# A nanobody against an anti-sigma factor antagonist, edit by edit

We begin with a nanobody that rests its CDR loops and part of its framework against a largely helical patch on our target, an anti-sigma factor antagonist from Micromonospora.

The target: MSVVGDRFVSMEQRDDRLHMEITVADHAVEMRATGEVDIATVGAFRSALWAAPARPALRLDLSGVSLLSAAGVRALVAAHLRVRARGGELVLLRPDPVVERVLRATGLHRVIPIVDPCSDRELVPC

The starting design: DVQLVESGGGLVQPGGSLRLSCAASESLGGIFYIAWYRQGPGEQRELVAVIWDDGFTEYADSVKGRFTISRDNAKNMVYLLMSNLRPEDTAVYYCNRSPYAPWGQGTQVTVSS

Folding the sequences together gives this model.
């Protein structure tokens, strides 16, 4: 797989309800999901996660995700297992409160790092 | 601490089949998922298949249509049925319930004519 230092092609399965942005660098894959992850969109979500090349980190920004279904949770677990098997680490960034509640209710917060690098009062990006 | 032991590997010709077994030391009830992994010569370990507690399954693209993961909760067993085996399937196969848990010794599968 070739390395792309610029934005990756977005994936669309239905009415723009989920958008995936991917940037591959030497030390990390940076990925951002925007929209809803449900039964209708989870295929695109899973495909983007699965296609990520091996890097020490896969950083998935969830700040734009408004819904995370049980299918989305499974896709995150599978991605975590795959990344860890290859010696890397999946990190979840900035889930909004609703999504974070789902991650905690399912116990995923105990196995996949969730990072909110700034207090809720941060006025300048960290 | 749940101990998982792999077995069922062996030497098989291309196109052949094998069934791997993963025996759990404790009940599989309450275990959210169990996964099979493999590591080929000089390669990184890769995820092969996952089975969740509700029976949903997921497969690596390289094995879809050829491998089937299943579980038998009464016997505390998880299986990987491998069909239409290819030389690139040669690897040590492992089952595990967490990437942070100790890996077992695995079971060797060798696909060679």
């Amino acid at each position: 797989m070739s390395v792309v230092g610029d934005r990756f092609v977005s994936m669309e399965q239905r009415d723009d309800r989920l958008h995936m942005e991917i940037t591959v660098a030497d030390h990390a894959v940076e990925m951002r999901a925007t929209g809803e992850v449900d039964i209708a969109t989870v295929g695109a979500f899973r495909s983007a996660l699965w296609a990520a090349p091996a890097r020490p980190a896969l950083r998935l920004d969830l700040s734009g995700v408004s819904l995370l279904s049980a299918a989305g949770v499974r896709a995150l677990v599978a991605a975590h297992l795959r990344v860890r098997a290859r010696g890397g680490e999946l990190v979840l960034l900035r889930p909004d409160p609703v999504v974070e509640r789902v991650l905690r209710a399912t116990g995923l917060h105990r196995v996949i790092p969730i990072v909110d690098p700034c207090s809720d009062r941060e006025l300048v990006p960290c | 601490d749940v101990q998982l032991v792999e077995s069922g590997g062996g030497l098989v010709q291309p196109g052949g089949s094998l069934r791997l077994s993963c025996a759990a030391s404790e009940s599989l009830g309450g275990i959210f998922y169990i996964a099979w992994y493999r590591q080929g010569p000089g390669e990184q370990r890769e995820l092969v298949a996952v089975i969740w507690d509700d029976g949903f399954t997921e497969y690596a693209d390289s094995v879809k249509g050829r491998f089937t993961i299943s579980r038998d909760n009464a016997k505390n067993m998880v299986y990987l049925l491998m069909s239409n085996l290819r030389p690139e399937d040669t690897a040590v196969y492992y089952c595990n319930r967490s990437p942070y848990a100790p890996w077992g010794q695995g079971t060797q599968v060798t696909v060679s004519s």

Numbering runs sequentially along each chain, with no antibody scheme. Every structure and outcome here is computed, and none is measured.

The binder's Y33, L47, V50 and P99 gather around target L81. Nearby, binder W52 lies against target R74 and V77, while binder D54 and E58 form salt bridges with target R74 and R46, respectively.

## Trial 1: W52K and E58D

Take CDR2 first. W52K replaces the ring on target R74 and V77 with lysine, and E58D shortens the acid paired with target R46.

Predicted binding is far weaker, with no reliable pose. A positive charge beside R74 may be unwelcome, but we cannot separate the edits.

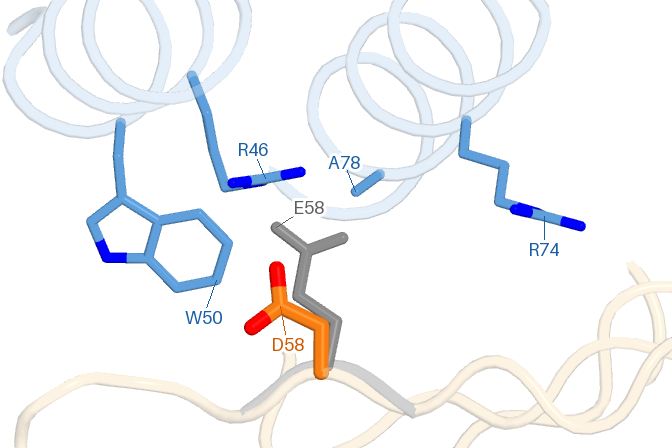
E58D overlaid on the earlier pose, with the old side chain gray, the new one orange, and target R46, W50, R74 and A78 blue. Only one of the repeated predictions is pictured each time, with dashes for its possible hydrogen bonds; the discussion ignores those that don't recur across predictions.

## Trial 2: Y100F

In CDR3, Y100F removes the hydroxyl from a ring touching target H80.

This comes out behind in the prediction. The ring now meets target V111, so the hydroxyl may have helped position it.

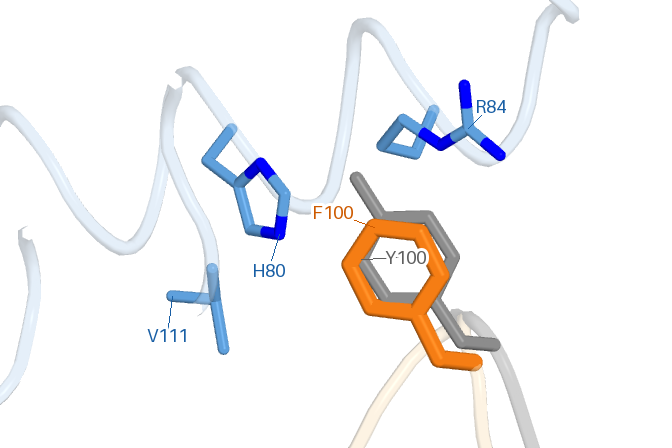
Y100F with target H80, R84 and V111.

## Trial 3: F32Y

In CDR1, F32Y adds a hydroxyl to a ring that just brushes target V77.

Predicted binding is stronger, and this becomes the running best. Y32 only grazes target V73, R74 and V77, which hardly explains the gain.

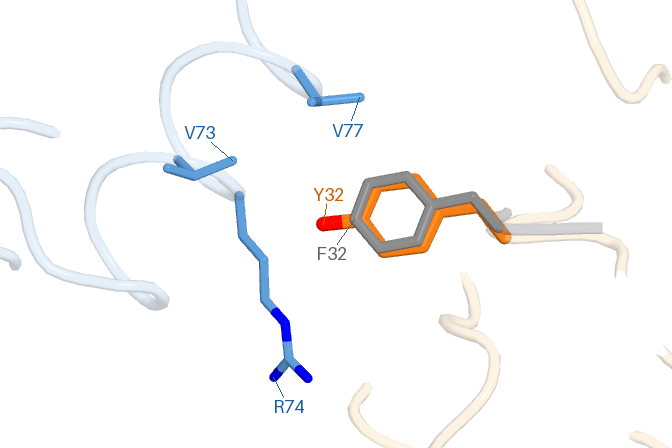
F32Y with target V73, R74 and V77.

## Trial 4: W52V

W52V trades the broad CDR2 ring against target R74 and V77 for a small, branched side chain.

The variant falls far behind in the prediction, and its placement is uncertain. Valine is probably too small to cover that surface.

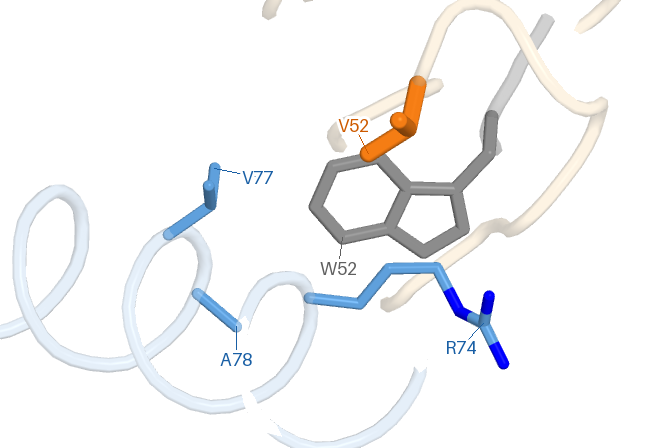
W52V with target R74, V77 and A78.

## Trial 5: Y100D

Y100D puts an acid in CDR3. In the running best, the tyrosine lies against target H80 and R84 and hydrogen-bonds to the backbone of target V111.

Predicted binding is far stronger, so we carry the edit forward. D100 forms a salt bridge with R84, the likely source of the gain. Elsewhere, binder V50 gains contact with target L81, and binder P99 meets target A85 as binder R45 leaves it.

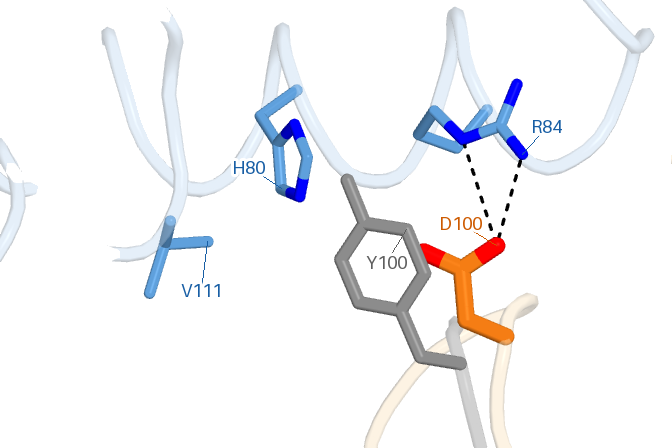
Y100D with target H80, R84 and V111.

## Trial 6: Y33F and F56Y

Y33F removes a hydroxyl from the CDR1 ring on target V77 and L81. F56Y adds one to the CDR2 ring on target R74.

Together they come out behind in the prediction. Both rings keep their partners, and Y56 even adds a hydrogen bond to target R46, so the contacts leave the loss unexplained.

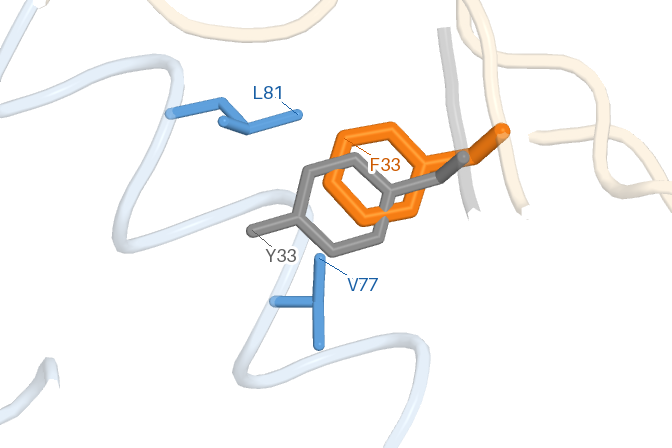
Y33F with target V77 and L81.

## Trial 7: W52F

W52F puts a smaller aromatic where CDR2's tryptophan meets target R74 and V77.

Predicted binding is essentially unchanged, and the running best keeps tryptophan. F52 holds both contacts, though binder P99 slips off target L81. Compared with valine, this suggests that a flat ring is what matters here.

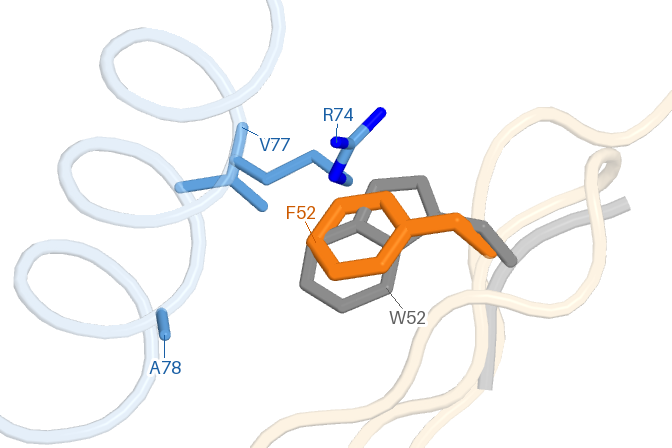
W52F with target R74, V77 and A78.

## Trial 8: P99I and D100W

Now to CDR3. P99I replaces the proline touching target L81, R84 and A85, and D100W replaces the acid paired with R84.

The prediction puts this far behind. I99 merely skims target H80 and L81, and W100 rests on target V111. Binder L47, V50 and A60 lose target A78, L81 and W50, respectively. The missing salt bridge and looser fit may both contribute.

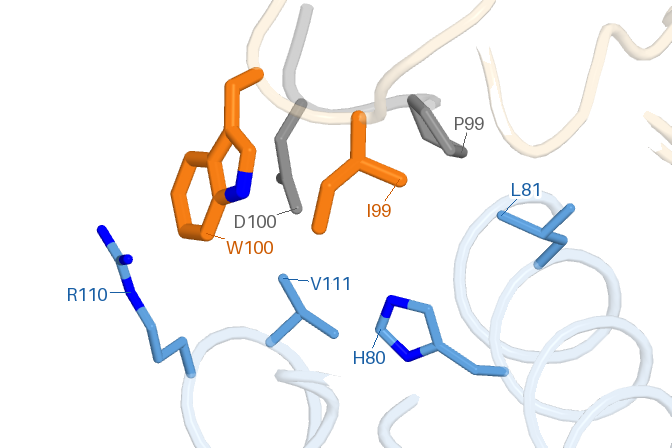
P99I and D100W, with the old binder overlaid on the new pose, beside target H80, L81, R110 and V111.

## Trial 9: A35T

A35T enlarges a CDR1 residue in faint contact with target L81.

Predicted binding is much weaker. Threonine's contact is just as faint, while binder L47 loses target A78 and binder P99 loses target A85. Perhaps the added bulk displaces its neighbours.

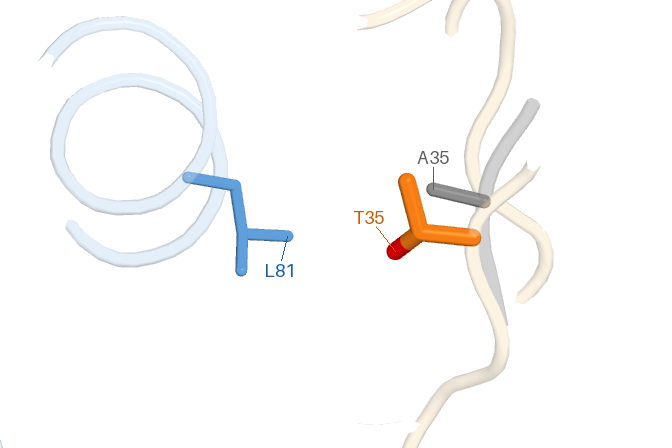
A35T with target L81.

## Trial 10: P99W

P99W puts a large ring where CDR3's proline nestles against target L81, R84 and A85.

It lands far behind in the prediction. W99 retains only R84, and binder V50 loses L81. Proline's compact, rigid shape probably fits this spot better.

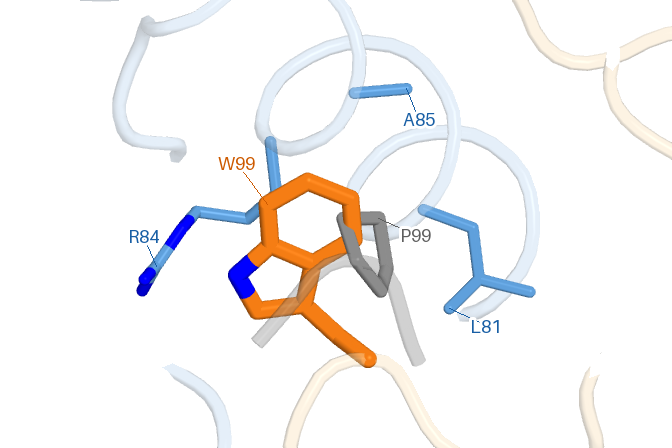
P99W with target L81, R84 and A85.

## Trial 11: D100P

D100P swaps the CDR3 acid paired with target R84 for proline.

The result is far weaker predicted binding. P100 scarcely reaches R84, binder P99 loses target L81 and R84, and binder V50 loses L81. Besides removing the charge, proline may distort the loop.

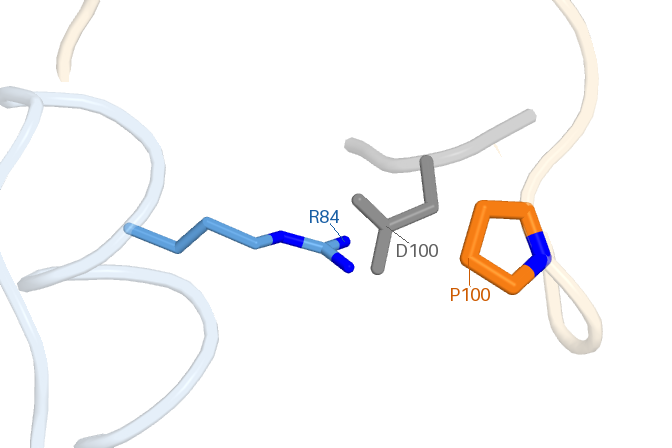
D100P, with the old binder overlaid on the new pose, beside target R84.

## Trial 12: S98G

S98G removes a CDR3 side chain that lightly touches target L81.

This trails the running best by a wide margin in the prediction. The light contact remains, but binder P99 loses target A85. Glycine's flexibility may unsettle the loop.

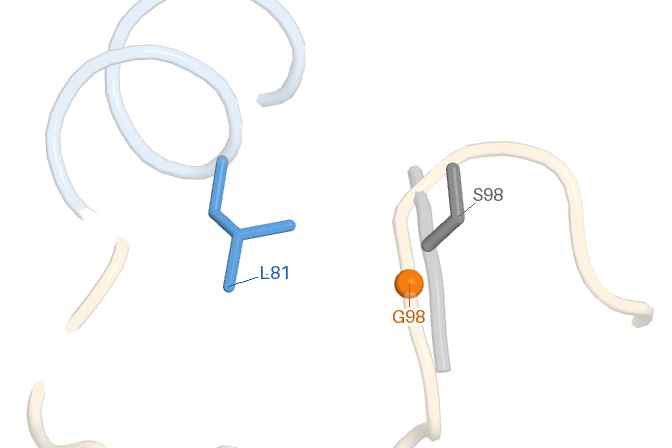
S98G with target L81.

## Trial 13: D100G

D100G removes the CDR3 side chain that bridges to target R84.

Predicted binding weakens sharply. G100 makes no lasting contact, and binder P99 loses target A85. Rings, proline and glycine all fare worse than aspartate here, which points to its charge.

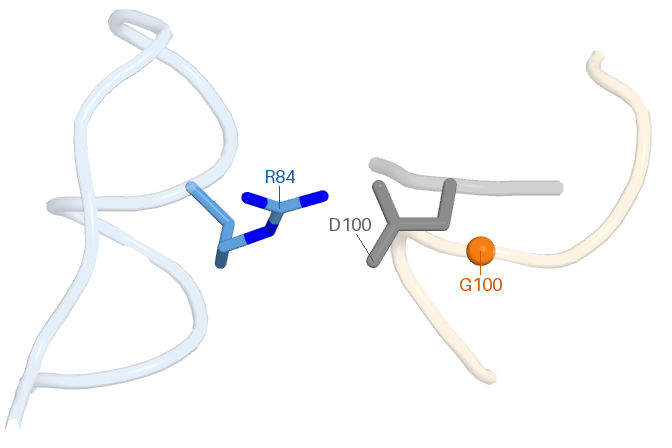
D100G with target R84.

## Trial 14: Y33Q

Y33Q exchanges the CDR1 ring on target V77 and L81 for a flexible, polar side chain.

It comes out far behind in the prediction, without a dependable pose. Those hydrophobic target residues likely prefer a ring to an amide.

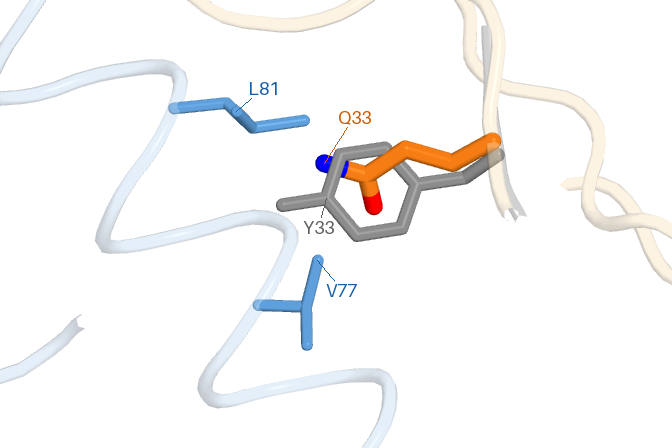
Y33Q overlaid on the earlier pose, with target V77 and L81.

## Trial 15: D54I

D54I puts a hydrophobic residue in place of the CDR2 acid paired with target R74.

Predicted binding is weaker, and I54 finds no consistent partner. An acid may simply suit these positively charged surroundings better, whether or not it forms a bridge.

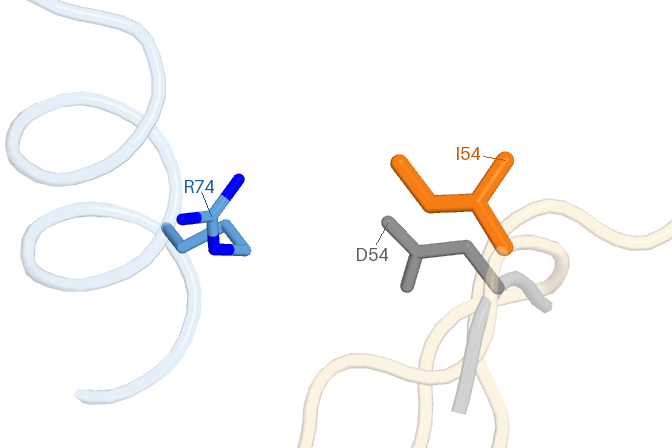
D54I with target R74.

## Trial 16: Y33R and V50L

Y33R puts a charge where the CDR1 ring covers target V77 and L81. V50L enlarges a CDR2 residue that also touches L81.

The pair finishes far behind in the prediction, with no trustworthy pose to inspect. Charge on a hydrophobic patch, crowding, or both could be responsible.

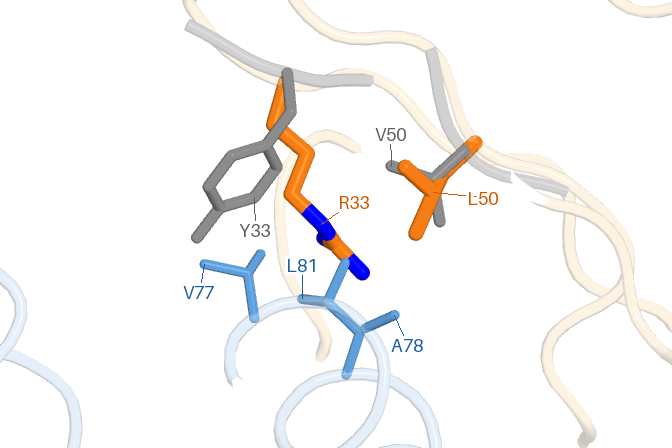
Y33R and V50L overlaid on the earlier pose, with target V77, A78 and L81.

## Trial 17: D54E and E58D

In CDR2, D54E lengthens the acid paired with target R74, and E58D shortens the one that lies along target R46 and bridges to it.

The pair comes out ahead in the prediction and joins the running best. D58 keeps the salt bridge with R46, while E54 has no persistent contact. The bridge to R74 thus seems dispensable, but the contacts do not explain the gain, and neither edit can take sole credit.

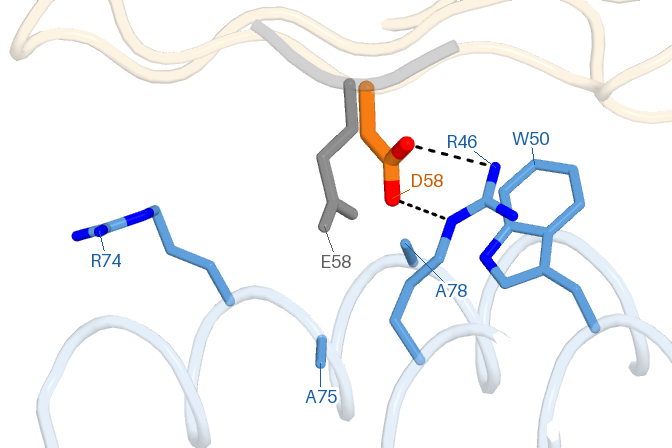
E58D with target R46, W50, R74, A75 and A78.

## What this target wants

The overall best carries F32Y, D54E, E58D and Y100D. Its interface is modelled with confidence, and its predicted binding is far stronger than the starting design's.

Its sequence: DVQLVESGGGLVQPGGSLRLSCAASESLGGIYYIAWYRQGPGEQRELVAVIWDEGFTDYADSVKGRFTISRDNAKNMVYLLMSNLRPEDTAVYYCNRSPDAPWGQGTQVTVSS

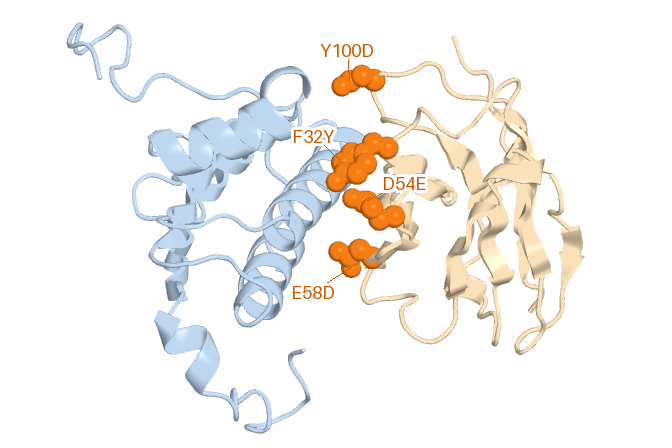
The final complex, target pale blue and binder pale orange, with side chains that differ from the start as orange spheres.

So what do the predictions favor? First, a snug cover over target V77 and L81, with an aromatic at binder position 52, tyrosine at 33, and compact V50 and P99. Tyrosine is also preferred to phenylalanine at 32. The framework extends this cover, with binder L47 and A60 on target W50 and binder Y37 on target A85.

Second, they favor acids facing the target's arginines. Binder D100 pairs with R84, the clearest case. Binder D58 and D61 pair with R46, which also hydrogen-bonds to the backbone of binder Y59. Target R74 lies against the binder's W52 and F56 rings, and position 54 does better with an acid than with isoleucine.

Finally, the predictions argue against losing the binder's rings at 33 or 52, adding bulk at 35 or 99, placing glycine at 98, or giving up the acid at 100.